Designing a minibinder for the surface of agkistrodotoxin

The surface this binder covers is a patch of leucine, isoleucine, proline and phenylalanine side chains, interspersed with asparagines and charged residues. It belongs to agkistrodotoxin, a neutral phospholipase A2 from the pit viper Gloydius halys. The binder has 67 residues and meets the patch with three helices and their connecting loops.

Target sequence: NLLQFNKMIKEETGKNAIPFYAFYGCYCGGGGQGKPKDGTDRCCFVHDCCYGRLVNCNTKSDIYSYSLKEGYITCGKGTNCEEQICECDRVAAECFRRNLDTYNNGYMFYRDSKCTETSEEC

Starting binder sequence: QKIDLNDPKEAKAVADLFMKILKKDNPGYPYTKEDKERMVIKIQNSDDGMKDLIRKTYLEFKAEQAQ

Backbone model:
Amino acid sequence: NLLQFNKMIKEETGKNAIPFYAFYGCYCGGGGQGKPKDGTDRCCFVHDCCYGRLVNCNTKSDIYSYSLKEGYITCGKGTNCEEQICECDRVAAECFRRNLDTYNNGYMFYRDSKCTETSEEC
Amino acid sequence: QKIDLNDPKEAKAVADLFMKILKKDNPGYPYTKEDKERMVIKIQNSDDGMKDLIRKTYLEFKAEQAQ
Repeated sequence: NLLQFNKMIKEETGKNAIPFYAFYGCYCGGGGQGKPKDGTDRCCFVHDCCYGRLVNCNTKSDIYSYSLKEGYITCGKGTNCEEQICECDRVAAECFRRNLDTYNNGYMFYRDSKCTETSEEC
Repeated sequence: QKIDLNDPKEAKAVADLFMKILKKDNPGYPYTKEDKERMVIKIQNSDDGMKDLIRKTYLEFKAEQAQ
């Protein structure tokens, strides 16, 4: 669920998902539009696409099994939905870590109205 | 007692705490009143699931401040 995802983000990046990632760019924190602003926003775009492929899953609320060890995330056994949701979250958290070097404080509260470029397709 | 993020006063109080967290993490960055205003809008436009998570995060940060 989203609480578990937020813990993954904190473990990988050292930053609390709220407020550092929850409102970032055009795609972080909810569905979005336009072109992803940067690598961090692209992590969110890909994560949104990942959830979108799980059409019969409760992606935000289903509780999955996972473990955290010094930045390593391992998804455990569960339902098919739970395992796939966990993988979406793990990949996104690792993506945020890889993009920390270009994290832009100016995008932290990017206005949705400025996401006006042609929306990128999954 | 449940925080009502649809109430602008309560959303602003939550944003005040989150701005404090951001300033502590990056004291050299000039966060503005406009940044807080944008955060309030984002909080209020969040769906119910995200609002629940925002409330929980706010309470966790408040508990940490009390230590």

All structures and binding outcomes here are computer predictions, not measurements. Each mutant is made from, and compared with, the best design so far, called the parent sequence.

What does Y29H do in the loop after the binder's first helix?

Prediction: The mutant scores about level with the parent sequence, which stays in place. Histidine rests against the target's N105 just as tyrosine does, so either ring appears able to fill this role.

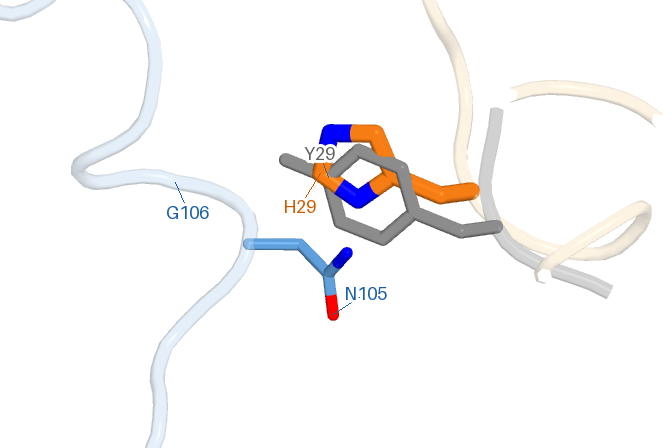
Y29H beside target N105 and G106, with the old side chain in gray, the new one in orange and target residues in blue. Each close-up shows one of several predicted models, with close polar atoms joined by dashes; the text follows the consensus of the predictions, so the two can differ.

How does K42W, in the second helix, fare?

Prediction: The modelled interaction is about as strong as before, and lysine stays. Lysine touches target F23 and F109, hydrogen bonds to the Y110 backbone and forms a salt bridge with D112. Tryptophan instead lies against target I18, A22 and F23. The new hydrophobic contact may compensate for the lost polar bonds.

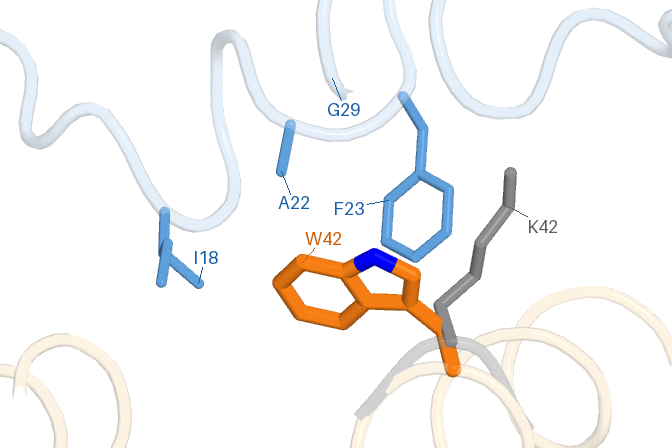
K42W near target I18, A22, F23 and G29, with the old binder overlaid on the new pose.

What if K23E reverses a charge in the first helix?

Prediction: Little changes, and the mutation is set aside. Neither side chain keeps up a contact with the target, which probably explains the indifference to charge.

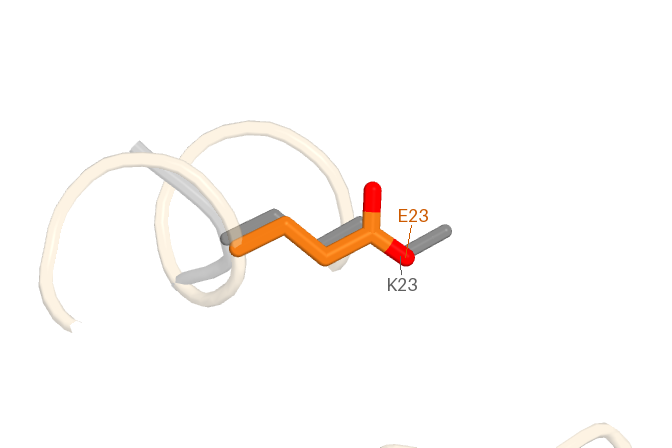
K23E, with no target residue near enough to be drawn.

What happens with T57L in the third helix?

Prediction: This mutant comes out behind and is dropped. Threonine touches target I18, while leucine reaches N6 and N16 as well. Other contacts shift, with binder I54 leaving target F23 and binder K56 leaving target L3. The larger side chain may be nudging the helix out of place, so touching more residues need not mean fitting better.

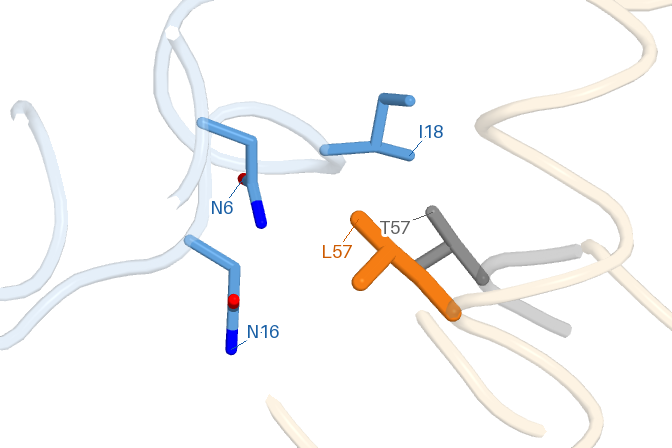
T57L among target N6, N16 and I18.

How does the binder respond to Y31Q, in the loop between its first two helices?

Prediction: The modelled interface deteriorates sharply, so tyrosine stays. Tyrosine hydrogen bonds to target N105 and leans on M108, whereas glutamine finds no lasting partner. Glutamine can form hydrogen bonds too, but it probably lacks the reach and rigidity to make this one.

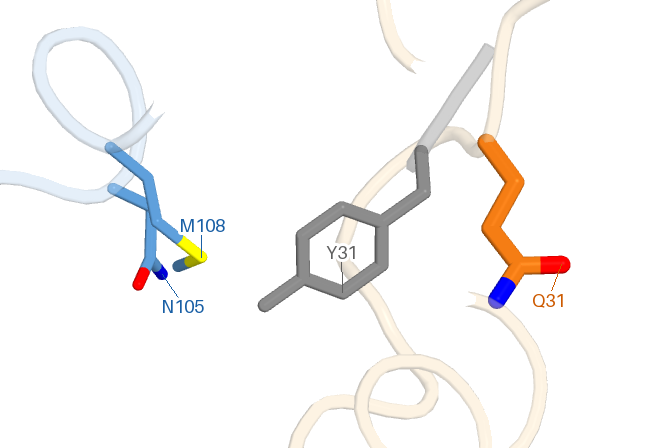
Y31Q next to target N105 and M108.

And what about Y31S at the same position?

Prediction: The mutant is expected to be a weaker binder than the parent sequence and is not kept. Serine also loses both target N105 and M108. A hydroxyl group alone seems insufficient without the ring that holds it out toward the target.

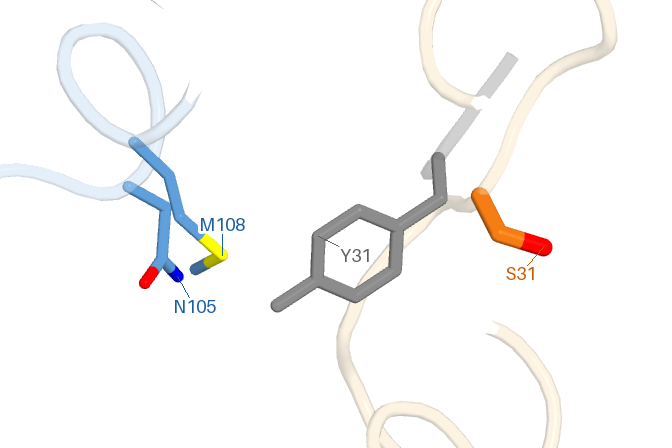
Y31S next to target N105 and M108.

Does I54Y in the third helix change the picture?

Prediction: It comes out roughly even, and isoleucine remains. Both side chains sit against target I18 and F23, suggesting that this hydrophobic spot accepts an aromatic ring as readily as a branched chain.

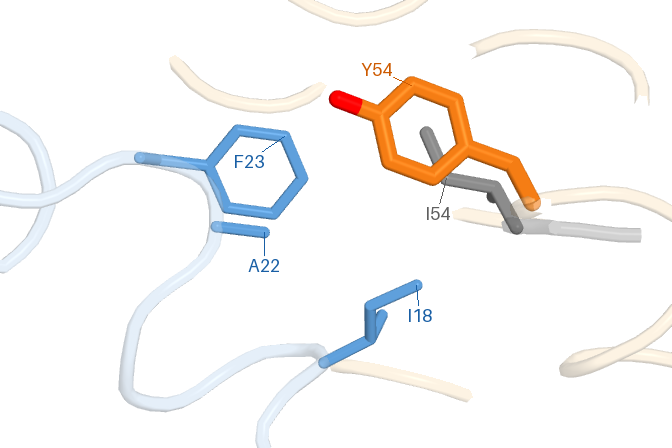
I54Y with target I18, A22 and F23.

What comes of D47W, in the loop before the third helix?

Prediction: The mutant scores slightly above the parent sequence and takes its place. Aspartate forms a salt bridge with target K60. Tryptophan gives that up but lies against both K60 and L2, and a salt bridge appears between binder E34 and target R111. Lysine has a long hydrocarbon stem, and covering it together with a leucine may be worth a little more than pairing with its charge.

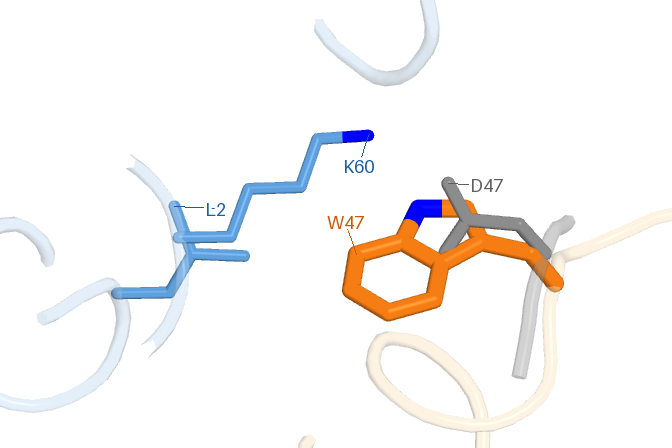
D47W beside target L2 and K60.

With W47 in place, what does F18I do in the first helix?

Prediction: There is no clear difference, and phenylalanine is retained. Its ring touches target I18 and P19, while the binder's new isoleucine keeps only P19. The ring's extra reach appears dispensable.

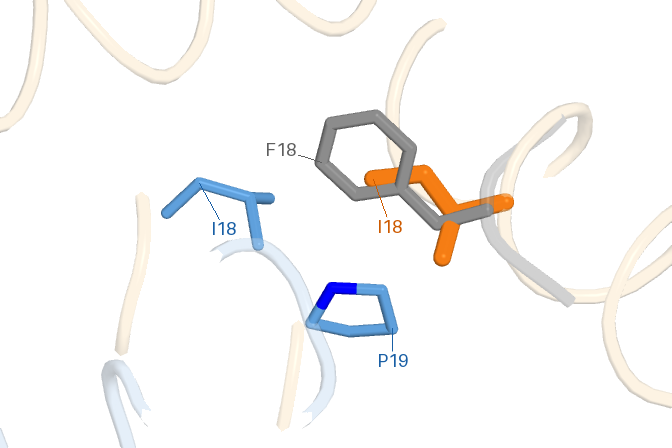
Binder mutation F18I beside the target's I18 and P19.

How does R38W in the second helix compare?

Prediction: The modelled interface holds steady, so the parent sequence stands. Arginine touches target F109 and R111, putting positive charges close together. Tryptophan removes that pairing and also reaches target D112, but binder E34 loses its salt bridge and binder K42 its hydrogen bond to the target backbone. The gains and losses may cancel.

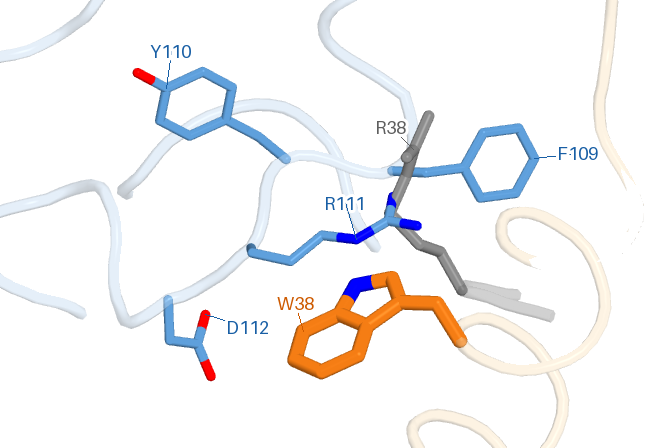
R38W with target F109, Y110, R111 and D112.

What is the effect of T57H in the third helix?

Prediction: The mutant falls far behind and is discarded. Threonine sits against target I18, but with histidine the binder cannot be placed reliably, leaving no new contacts to interpret. Taken with the leucine result, this suggests there is little room for bulk here.

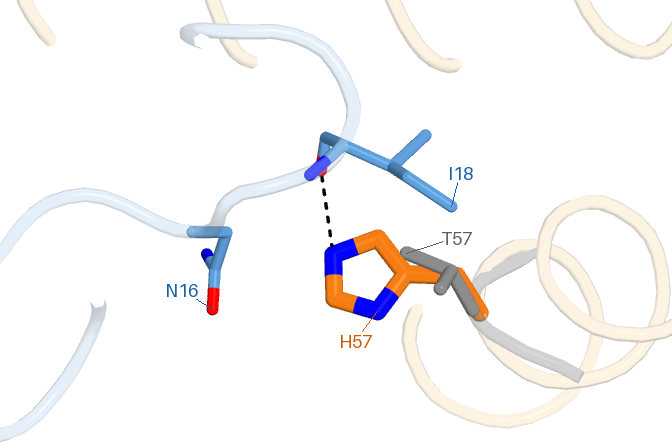
T57H near target N16 and I18.

What if M50R puts a charge in the third helix?

Prediction: Expected binding is about the same, and methionine stays. In the parent sequence it only grazes target I18 and A22. Arginine settles against target G29 and hydrogen bonds to its backbone, a gain perhaps offset by the cost of drawing a charged group away from water.

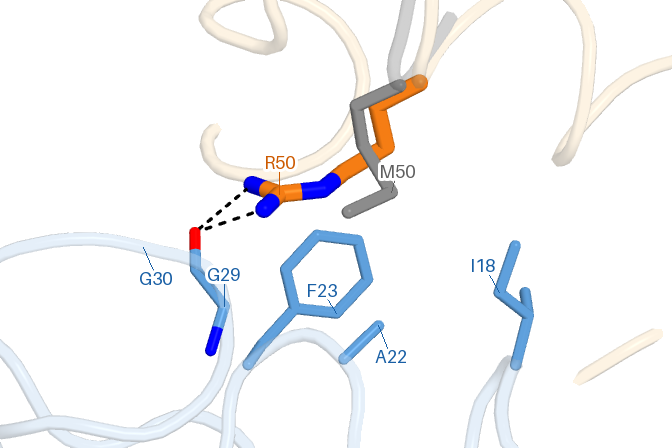
M50R with target I18, A22, F23, G29 and G30.

How does I21V in the first helix turn out?

Prediction: The modelled interaction gets stronger, and V21 joins W47 in the parent sequence. Isoleucine and valine both merely brush target F20, so the local contacts do not explain the gain. Farther away, binder M50 and L53 engage target I18, and L53 trades target L3 for N6, while some other contacts lapse. The binder may be seating itself a little differently.

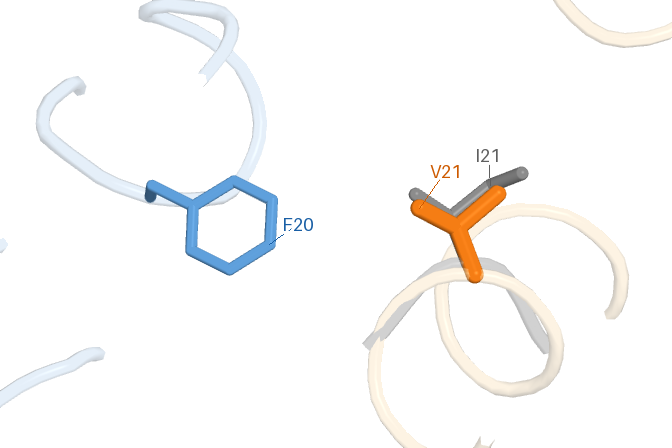
I21V beside target F20.

What does F61Q do toward the end of the third helix?

Prediction: This mutant comes out ahead and becomes the parent sequence. Phenylalanine rests on target N16, whereas glutamine only skims it, and binder T57 now makes contact with that asparagine. A polar side chain plausibly suits this polar spot better than a large hydrophobic ring, and it may let T57 move closer.

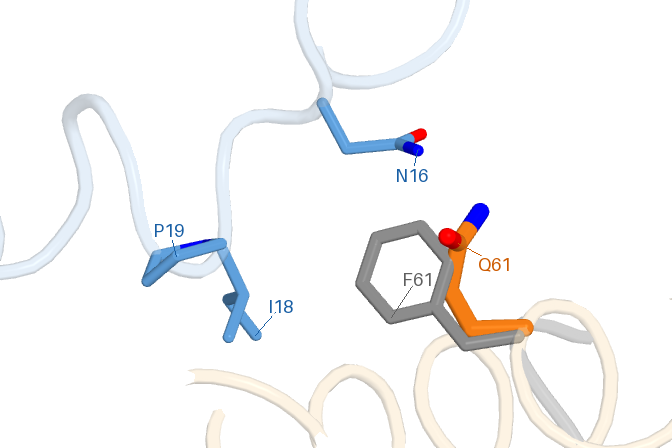
F61Q near target N16, I18 and P19.

Where does R38I, in the second helix, leave the design?

Prediction: It scores about the same and is not adopted. Isoleucine preserves the contact with target F109 and touches R111 without arginine's like charge. As with tryptophan, removing the charge brings no clear benefit, so any repulsion is probably minor.

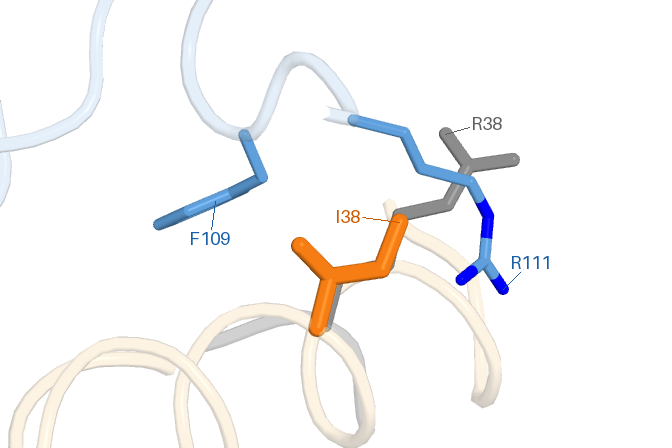
R38I beside target F109 and R111.

Does A13E in the first helix make a difference?

Prediction: The modelled interaction is essentially unchanged, and alanine remains. Neither residue has a persistent contact with the target, so the added charge probably has little to act on.

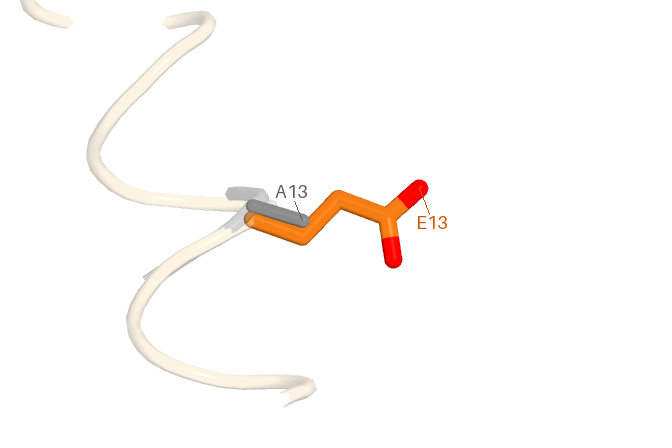
A13E, with no target residue close enough to show.

What happens when the third helix carries T57A?

Prediction: The mutant is on a par with the parent sequence, which keeps threonine. Threonine now touches target N16 and I18, and alanine holds on to I18 alone. Since leucine and histidine both score below their parent sequences, small size seems to matter more here than the hydroxyl group.

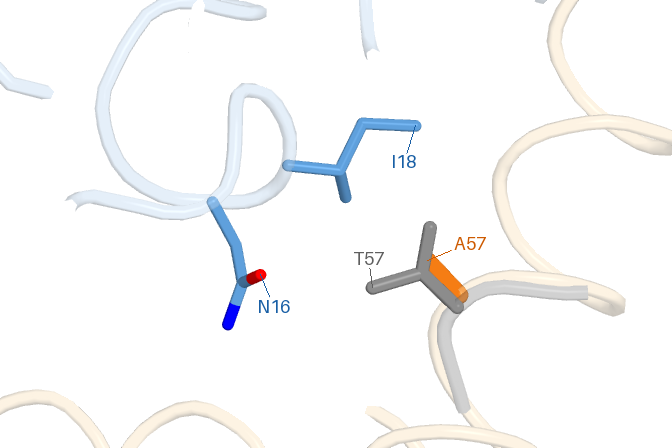
T57A near target N16 and I18.

How does Y31R fare in the binder's first connecting loop?

Prediction: It scores far below the parent sequence and is rejected. Tyrosine's hydrogen bond to target N105 disappears, and arginine makes no stable contact in return. Length apparently cannot substitute for a rigid ring with a polar tip. All three replacements here also break the salt bridge from binder D25 to target K15, but so do some neutral mutations, making the loss of tyrosine's own contacts the likelier cause.

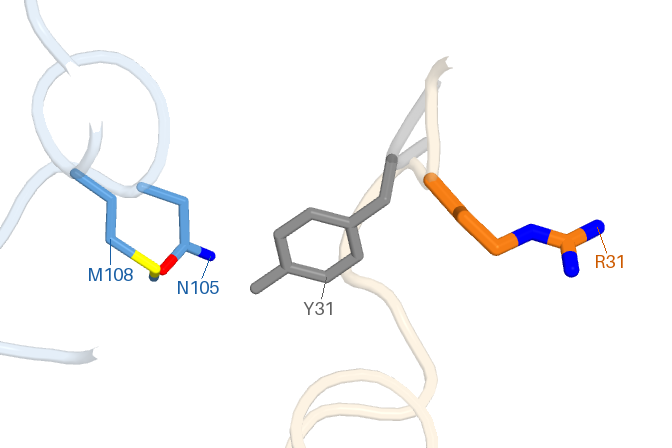
Y31R next to target N105 and M108.

The best design carries D47W, I21V and F61Q. It is expected to be a much stronger binder than the starting sequence, and its interface is modelled with confidence.

Final binder sequence: QKIDLNDPKEAKAVADLFMKVLKKDNPGYPYTKEDKERMVIKIQNSWDGMKDLIRKTYLEQKAEQAQ

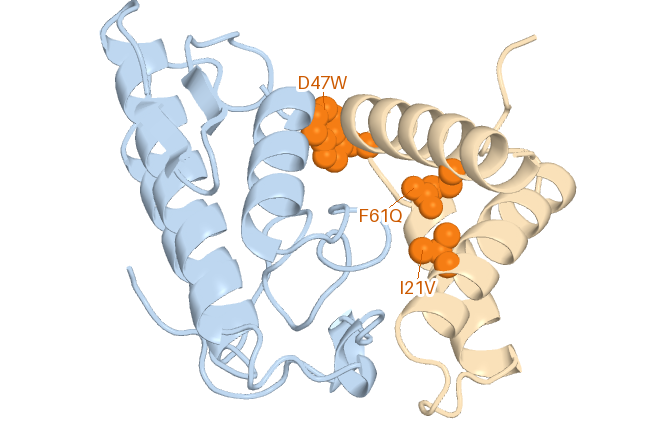
The final complex, with the target in pale blue, the binder in pale orange and the I21V, D47W and F61Q side chains as orange spheres.

For this target, the predictions favor a binder that covers the hydrophobic patch with nonpolar side chains. Binder F18, V21 and L22 together cover target I18, P19, F20, M108 and F109. Binder M39 and I43 meet target F109 and F23, and binder M50, L53 and I54 gather around target I18. Binder positions 18, 50 and 54 each tolerate the replacement tried, while the roles of 22, 39 and 43 rest on modelled contacts alone.

The clearest preferences are for tyrosine at binder position 31, hydrogen bonded to target N105, and a small residue such as threonine or alanine at 57, against target I18. The predictions also favor valine over isoleucine at 21, glutamine over phenylalanine at 61 and, slightly, tryptophan over aspartate at 47, where it spans target L2 and K60. The charge changes tried at binder positions 13, 23, 38, 42 and 50 make little difference. What the predictions argue against is giving up the tyrosine at 31 or putting a bulky side chain at 57.